The target is a SurA domain protein from Flexistipes. Its site is built mostly from helices, with aromatic and aliphatic side chains lying among polar and charged ones. A 78-residue minibinder meets it with its second and fourth helices and the loops leading into them. All structures and changes in binding described here are computed predictions, not laboratory measurements.

Target sequence: MLALFLVQSPLNAQIIDKILAVVGDEVITKYEVESFNPERVKQIYSIENEEKKDKILQEYYDNVLDFLVKQYKIEIAAKREGVEVTEAETNAALQDVLTKNNVSMMQLKSALKERGLTLAKYKWQIKMDILKSRIMSRIIAPMVVVTNEDIRDYIDEHPEMDLSDKYELRMIEVKNKDEFKKMKDYLESHSFSDTAIKFSKAASAKSGGYIGFVSPDQVAEVIQKKLENAKAGDVFRVNNDNSIQLFKVESFSSKYDVDNKTREEIVSKIREKKLQNVYENWLEEHSETIYVKYKY

Starting binder sequence: MKKISMEEFKERFYEIAEKYKGKPGIFALNALRDLINEAKLGIDPKEIKEFLEEEIEKNPLKYLSMFLYFTVLFIMLS

A model of the two together, with the target as the first chain:
Amino acid sequence: MLALFLVQSPLNAQIIDKILAVVGDEVITKYEVESFNPERVKQIYSIENEEKKDKILQEYYDNVLDFLVKQYKIEIAAKREGVEVTEAETNAALQDVLTKNNVSMMQLKSALKERGLTLAKYKWQIKMDILKSRIMSRIIAPMVVVTNEDIRDYIDEHPEMDLSDKYELRMIEVKNKDEFKKMKDYLESHSFSDTAIKFSKAASAKSGGYIGFVSPDQVAEVIQKKLENAKAGDVFRVNNDNSIQLFKVESFSSKYDVDNKTREEIVSKIREKKLQNVYENWLEEHSETIYVKYKY
Amino acid sequence: MKKISMEEFKERFYEIAEKYKGKPGIFALNALRDLINEAKLGIDPKEIKEFLEEEIEKNPLKYLSMFLYFTVLFIMLS
């Protein structure tokens, strides 16, 4: 019995798509890379300068390959963690995209065809977006915590927010030591406010010595140094050439005591950065056991 | 209701592209849809479309994660 099992038609042997990379069990081909953006590939091949064309083509291949390799790694990592996306879910998301943008399926198919693209490629991108969102919500988000220390560090790292400590002050100013002693004696049995009304020669006397809220950089250096260690209720003395001032700290407001809206904005920014960092680390850890081979 | 200039549109386009770099392209599509709907109040859709086409042509590798979604944006601008 004579077997003719080794002869194949030349037509079957002529169609060999070049392998550019292997990711796990998946293969990325020249056709797949070129069909990602066919219009751009056509533009590149029309470049007259051969050196420029070769450089731009290599850049295209390198960038699209890296992108596709990363997408396959994400899909493999997600599957390892039991995260998958069904065809029905992809179709529902596609319909949502069409509805939200007032686009019909016929318009989408026609526009994709004009660009050398397919509905299958469009659905693949939607599937990958759902997959990434599920990875984020089911795996990455539970690993992220924003602490009070994180918020304080964020405020310290962002001086452009122009947040500062605030001290609410009252002040009594008298002309000499004799008046100061009389004022201090009166203060033992009266409020600071009443004492300021009676004894202070400053304009604030009529308002019980009230100065309002100040930042340390808004006052003289000698007062700044007294405030550094001051707490609410503290009283301190400042001697000037022709007067003596007594200050009371009514309240203190830390630069970290932001309102709820500002706090929520800070937390959101910290959370976003942490989510991205944790995601990248998660993908890198999975990637260490995913086979990748580039074969230009 | 505030109309935006073409220069403001371009700045916000670049901000959106940078904000959603490395993220699901659908988030960029949603933000760009809202920006485009606002921009159309004062900018000819043809000008917006020409900018996007030129931006993709000049920087085809910058927008890989959102590339396929530009098809929807071009339909909106037709």
């Amino acid at each position: 019995m004579l077997a003719l099992f080794l002869v194949q038609s030349p037509l079957n042997a002529q169609i060999i798509d070049k392998i550019l990379a292997v990711v796990g069990d998946e293969v990325i081909t020249k056709y797949e890379v070129e069909s990602f953006n066919p219009e751009r590939v056509k533009q590149i091949y029309s470049i007259e300068n051969e050196e420029k064309k070769d450089k731009i083509l290599q850049e295209y291949y390198d960038n699209v390959l890296d992108f596709l390799v990363k997408q396959y790694k994400i899909e493999i990592a997600a599957k390892r963690e039991g995260v998958e996306v069904t065809e029905a879910e992809t179709n529902a998301a596609l319909q949502d995209v069409l509805t939200k943008n007032n686009v019909s399926m016929m318009q989408l198919k026609s526009a994709l065809k004009e660009r050398g693209l397919t509905l299958a490629k469009y659905k693949w991108q939607i599937k990958m977006d759902i997959l990434k969102s599920r990875i984020m919500s089911r795996i990455i988000a539970p690993m992220v915590v924003v602490t009070n220390e994180d918020i304080r560090d964020y405020i310290d790292e962002h001086p452009e927010m122009d947040l500062s400590d605030k001290y609410e002050l009252r002040m009594i100013e008298v002309k000499n030591k004799d008046e100061f002693k009389k004022m201090k004696d009166y203060l033992e049995s009266h409020s600071f406010s009443d004492t300021a009304i009676k004894f202070s020669k400053a304009a604030s006397a009529k308002s019980g010595g009230y100065i309002g809220f100040v930042s340390p950089d808004q006052v003289a250096e000698v007062i700044q140094k007294k405030l550094e260690n001051a707490k609410a209720g503290d009283v301190f003395r400042v001697n000037n050439d022709n007067s003596i001032q007594l200050f009371k700290v009514e309240s203190f407001s830390s630069k970290y005591d932001v309102d709820n809206k500002t706090r929520e904005e800070i937390v959101s920014k910290i959370r976003e950065k942490k989510l991205q960092n944790v995601y990248e680390n998660w993908l890198e850890e999975h990637s260490e056991t995913i086979y990748v081979k580039y074969k230009y | 209701m505030k109309k935006i200039s073409m220069e403001e549109f371009k700045e916000r386009f670049y901000e959106i592209a940078e904000k959603y770099k490395g993220k699901p392209g659908i988030f960029a599509l949603n933000a760009l849809r809202d920006l485009i709907n606002e921009a159309k109040l004062g900018i000819d859709p043809k000008e917006i479309k020409e900018f996007l086409e030129e931006e993709i042509e000049k920087n085809p590798l910058k927008y890989l994660s959102m590339f396929l979604y530009f098809t929807v944006l071009f339909i909106m601008l037709s």

The first mutant is Ser65→Gly + Leu68→Tyr + Met76→Arg. Binder Ser65, in a loop, only grazes target Phe67 and Gln125. On the fourth helix, Leu68 rests against target Leu117, Lys121, Tyr122 and Gln125, and Met76 against target Asn101. The mutant ranks better, and all three changes are kept. Tyr68 retains the leucine's contacts, adds target Phe36 and Trp124, and hydrogen-bonds to the Phe36 backbone. The Gly65 backbone bonds to target Gln125, and Arg76 to the backbone of Asn101. Fuller packing and new hydrogen bonds probably help, though the credit cannot be divided.

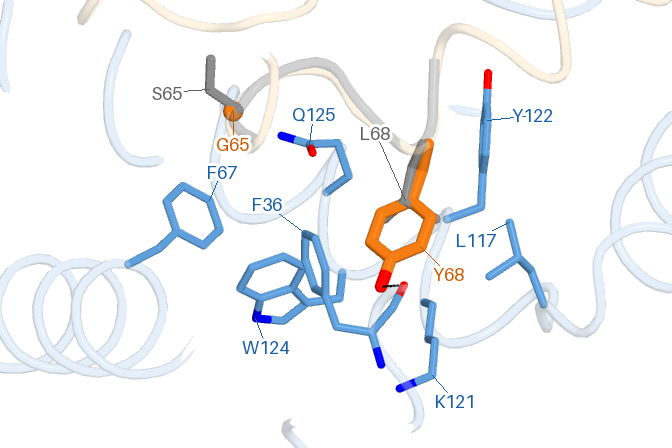
Leu68→Tyr and Ser65→Gly near target Phe36, Tyr122, Trp124 and Gln125, with old side chains gray, new ones orange and target residues blue. Only one of the repeated predictions is pictured each time, with dashes for its possible hydrogen bonds; a bond that most other predictions lack is treated as absent in the text.

Leu64→Pro alters a loop residue lying against target Phe36 and Phe67. Predicted affinity decreases sharply, and leucine stays. Proline reaches only Phe67, and binder Tyr68 loses target Trp124. The ring probably covers this aromatic surface poorly and may also constrain the loop.

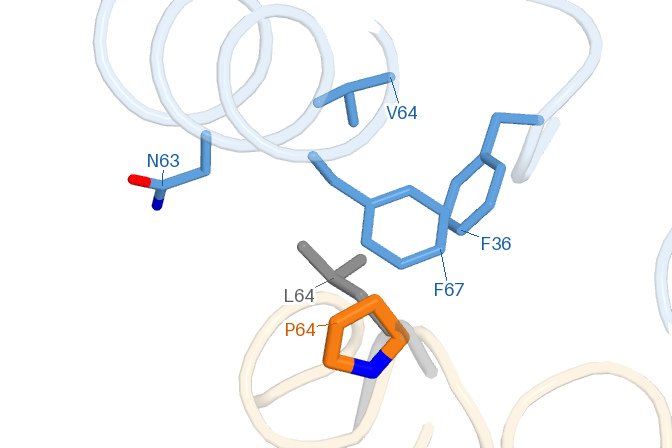
Leu64→Pro beside target Phe36, Asn63, Val64 and Phe67.

Leu61→Glu + Met66→Lys + Tyr68→Arg introduces three charges. Leu61 touches target Glu59, Tyr60 and Asn63, Met66 brushes target Gln125, and Tyr68 sits in the pocket lined by target Phe36 and Tyr122. This mutant ranks far worse and is dropped. It cannot be placed reliably on the target, so its contacts are unknown, but putting charge on packed surfaces is a plausible cost.

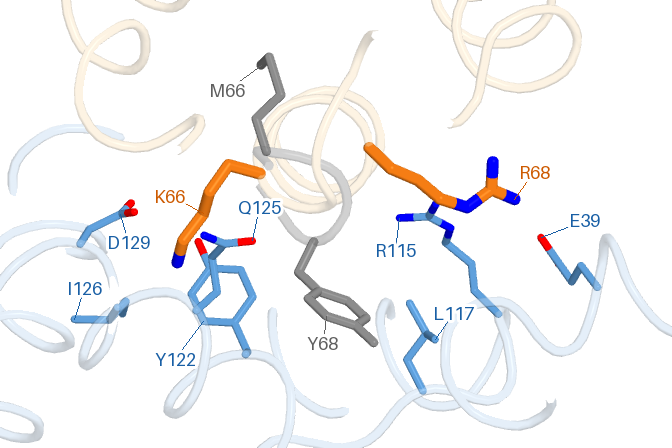
Tyr68→Arg and Met66→Lys laid onto the earlier pose, near target Glu39, Arg115, Tyr122 and Gln125.

In Lys23→Glu + Leu29→Ile, the original lysine forms a salt bridge with target Glu272, while the leucine skims target Val97 and Asn101. Predicted affinity decreases, and neither change is kept. Neither new residue holds a steady contact. The likelier cause is the charge reversal, which removes the salt bridge, although it is not tested alone.

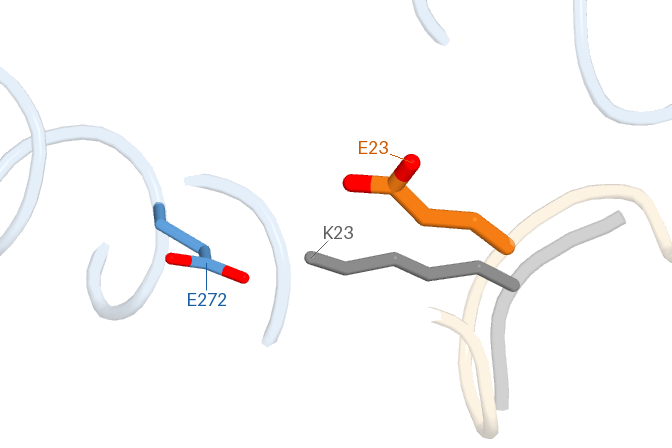
Lys23→Glu beside target Glu272.

Ile26→Met + Leu64→Phe exchanges two hydrophobic residues. Ile26, on the second helix, touches target Asp129 and bonds to it through the backbone, and Leu64 meets target Phe36 and Phe67. The ranking is essentially unchanged, so the best design so far stands. Met26 keeps the bond and reaches target Val97 and Ile126. Phe64 adds target Asn63 and Val64 and a backbone bond to Gln125. Contacts lost by binder Pro60 and Leu61 may offset these gains.

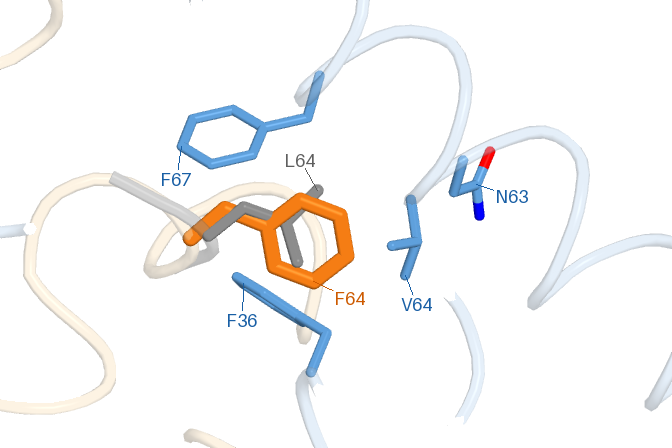
Leu64→Phe among target Phe36, Asn63, Val64 and Phe67.

Leu41→Lys + Ile75→Val pairs a residue that has no steady target contact with one that lies on target Val103, Gln107 and Ala111. Predicted affinity increases, and both changes are carried forward. Lys41 stays off the interface, and Val75 gives up Ala111. Binder Leu29 now meets target Val97, while binder Val72 trades target Tyr122 for Val103. The smaller side chain may let the helix settle differently, but an indirect effect of Lys41 is also possible.

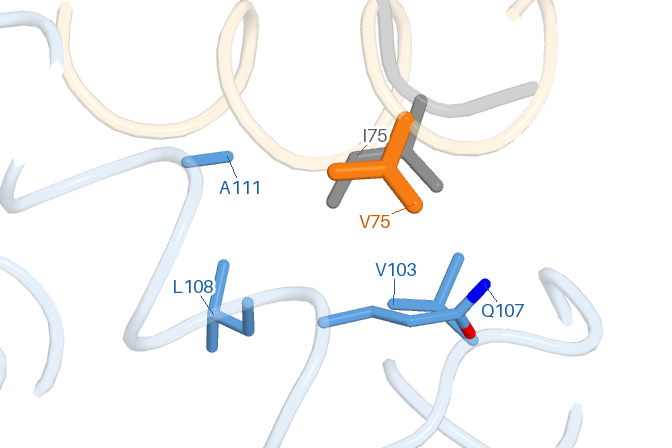
Ile75→Val beside target Val103, Gln107, Leu108 and Ala111.

Lys23→Tyr + Ile26→Leu + Arg33→Glu replaces the partners of target Glu272 and Asp129, along with an arginine that touches target Asn101 and the like-charged Lys100. The mutant ranks far worse and is set aside. No dependable pose emerges. Glutamate might have suited Lys100, but any benefit is outweighed, perhaps because tyrosine cannot form the salt bridge to Glu272.

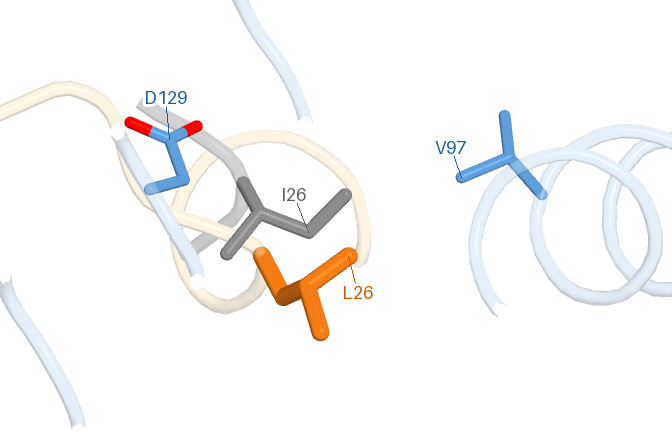
Ile26→Leu laid onto the earlier pose, near target Val97 and Asp129.

In Gly25→Lys + Met66→His + Tyr68→Trp, the glycine's backbone bonds to target Asp129, the methionine grazes target Gln125, and the tyrosine bonds to target Phe36. A large decrease in predicted affinity follows, and the changes are discarded. Lys25 keeps its backbone bond but brings positive charge near target Lys132, and His66 has no lasting contact. Trp68 loses target Phe36 and Trp124, hydrogen bond included. Repulsion and a poorer fit in the pocket could both contribute.

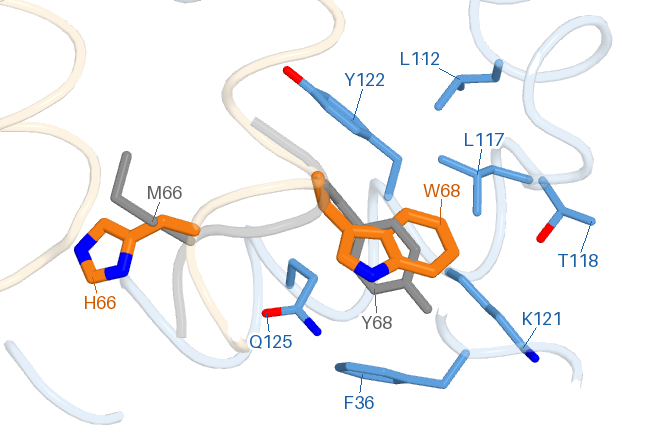
Tyr68→Trp and Met66→His near target Phe36, Leu117, Tyr122 and Gln125.

Phe67→Tyr adds a hydroxyl to a binder ring that lies against target Phe36, Asn37 and Leu117. Predicted affinity stays about level, and phenylalanine remains. Tyrosine preserves the packing and hydrogen-bonds to target Asn37 and Arg115. These bonds may only repay the cost of taking the polar groups out of water.

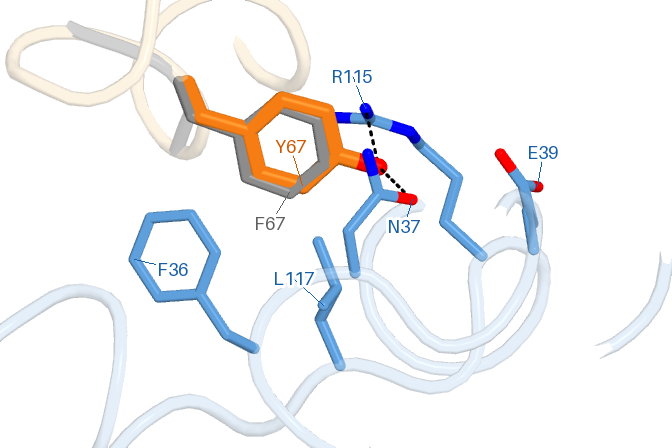
Phe67→Tyr beside target Phe36, Asn37, Arg115 and Leu117.

Leu64→Gly + Tyr68→Ala + Val72→Ile acts along the middle of the interface. Leu64 touches target Phe36, Asn63 and Phe67, Tyr68 occupies its pocket, and Val72 meets target Val97, Asn101 and Val103. The mutant ranks far worse than the best design so far and is not kept. Gly64 holds no contact, and Ala68 manages only target Gln125 and a backbone bond to Tyr122. Since Ile72 keeps the valine's partners, the two truncations are the likelier cause.

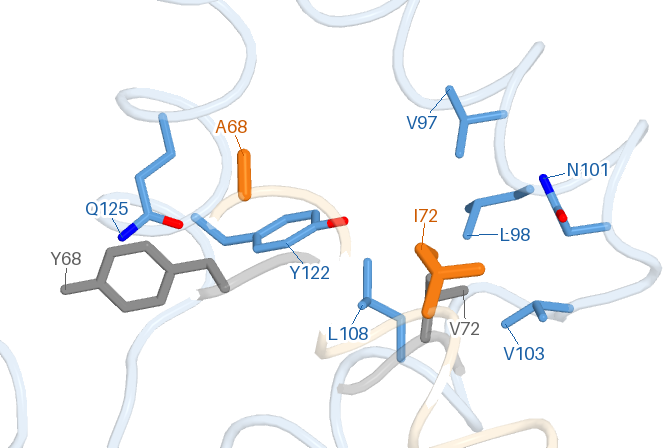
Tyr68→Ala and Val72→Ile near target Val97, Asn101, Val103, Tyr122 and Gln125.

Ile26→Lys + Phe67→Tyr + Arg76→Val changes the residues lying on target Asp129, on the patch around target Asn37, and on target Asn101, respectively. Predicted affinity decreases steeply, and the mutant is dropped. Despite its complementary charge, Lys26 hardly reaches Asp129, and the backbone bond is gone. Tyr67 bonds to Asn37, and Val76 still touches Asn101. Because Tyr67 is neutral alone, suspicion falls on the other two changes.

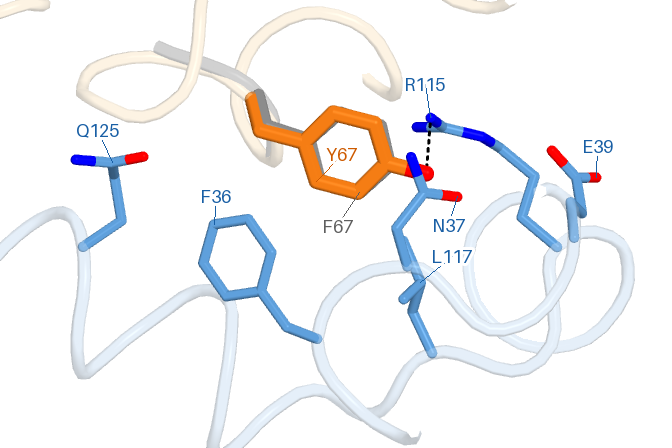
Phe67→Tyr near target Phe36, Asn37, Leu117 and Gln125.

Met66→Phe alters a loop residue in only glancing contact with target Gln125. It ranks worse, so methionine stays. The ring is just as loosely engaged, and small gains and losses appear elsewhere. The contacts do not clearly explain the result.

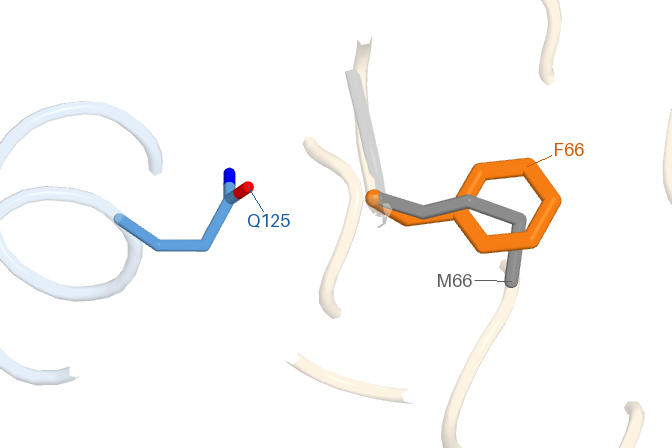
Met66→Phe beside target Gln125.

In Glu11→Lys + Leu61→Ile + Arg76→Met, the glutamate is off the interface, the leucine spans target Glu59, Tyr60 and Asn63, and the arginine touches target Asn101. Predicted affinity decreases, and none of the changes is retained. Lys11 finds no partner and Met76 keeps Asn101, but Ile61 holds only Asn63, and binder Pro60 leaves target Arg40. Branching nearer the backbone may fit this loop less well, though the charge changes could also matter.

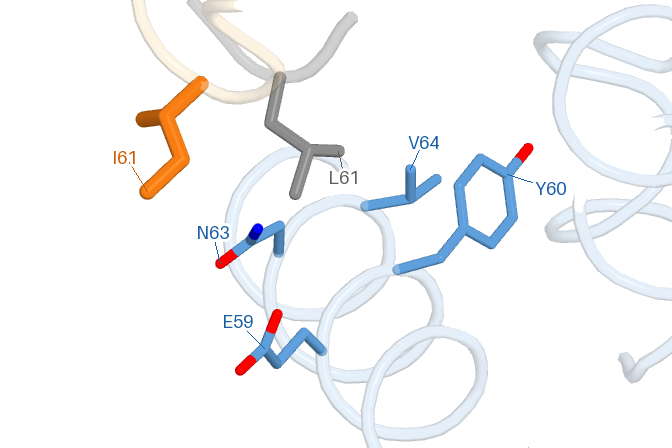
Leu61→Ile beside target Glu59, Tyr60, Asn63 and Val64.

Lys23→Pro + Phe67→Trp + Val75→Gly replaces the lysine paired with target Glu272, the ring on target Phe36, Asn37 and Leu117, and the valine on target Val103 and Gln107. The mutant ranks far worse and is discarded. Its placement is too uncertain to read contacts from. A missing salt bridge, a bulkier ring and a helix-weakening glycine are all possible causes.

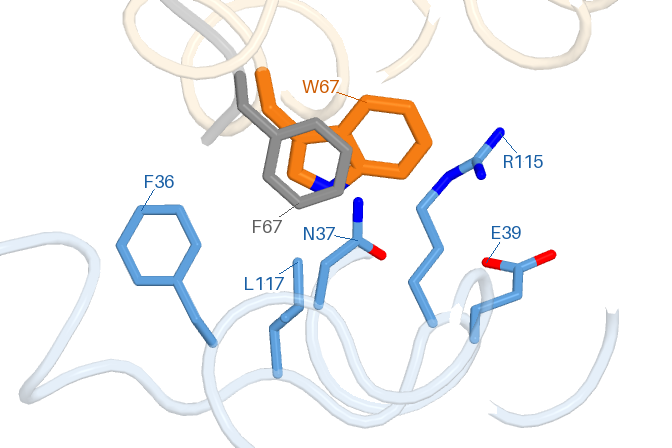
Phe67→Trp with target Phe36, Asn37, Arg115 and Leu117.

Val72→Thr swaps a methyl for a hydroxyl where the fourth helix meets target Val97, Asn101 and Val103. Predicted affinity increases, and threonine is adopted. It keeps Asn101, gives up the valines and hydrogen-bonds to target Tyr122. Threonine probably suits this partly polar spot by offering the tyrosine a partner with almost no change in size.

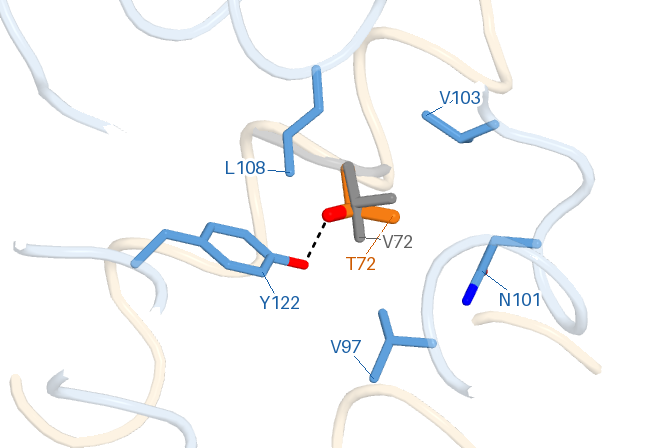
Val72→Thr among target Val97, Asn101, Val103 and Tyr122.

In Arg33→Glu + Phe67→Trp, the arginine lies along target Lys100 and Asn101, and the phenylalanine against target Phe36, Asn37 and Leu117. The pair ranks far worse and is not kept. The binder takes a different pose, with Glu33 forming a salt bridge to target Arg115. Trp67 lies among target Phe67, Gln71, Trp124, Gln125 and Met128 and bonds to Asp129. The move suggests that one or both changes fit the original arrangement poorly.

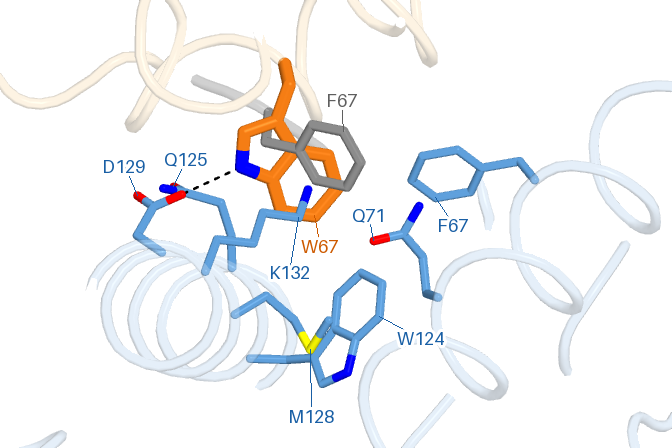
Phe67→Trp with the old binder laid onto the new pose, near target Phe67, Trp124, Met128 and Asp129.

The best design overall carries Leu41→Lys + Ser65→Gly + Leu68→Tyr + Val72→Thr + Ile75→Val + Met76→Arg. It ranks far better than the start, and its interface is predicted with confidence.

Final binder sequence: MKKISMEEFKERFYEIAEKYKGKPGIFALNALRDLINEAKKGIDPKEIKEFLEEEIEKNPLKYLGMFYYFTTLFVRLS

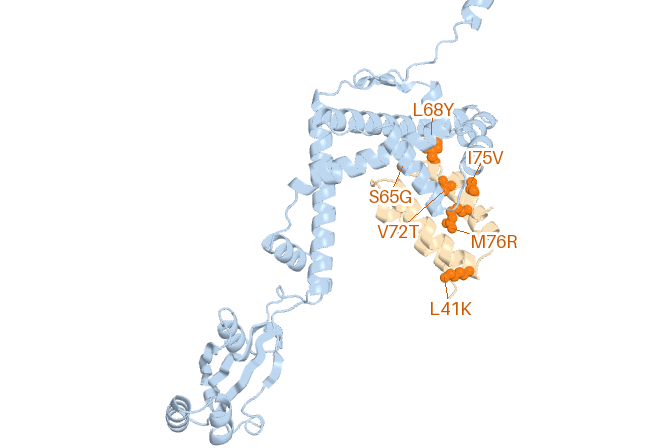
The final complex, with the target pale blue, the binder pale orange and side chains that differ from the start as orange spheres.

The predictions favor a binder centered on Tyr68, which packs among target Phe36, Leu117, Tyr122 and Trp124 and bonds to the Phe36 backbone. They also favor a small hydroxyl-bearing residue at binder position 72 to partner target Tyr122, the only gain traced to a single change. Around these, the binder's Leu61, Leu64 and Phe67 supply hydrophobic packing, while Gly65, Val75 and Arg76 are supported only as parts of combinations. The target's acidic groups are met by binder Lys23 at Glu272, and at Asp129 by the backbone of binder Gly25 and Ile26 together with the never-varied Tyr69.

The predictions disfavor proline at binder position 64 and phenylalanine at 66. They also go against combinations that replace Tyr68 or Lys23, put lysine at 25 or 26, or introduce glutamate at 33 or tryptophan at 67. Extra hydrogen bonds, as with tyrosine at 67, do not by themselves ensure higher predicted affinity.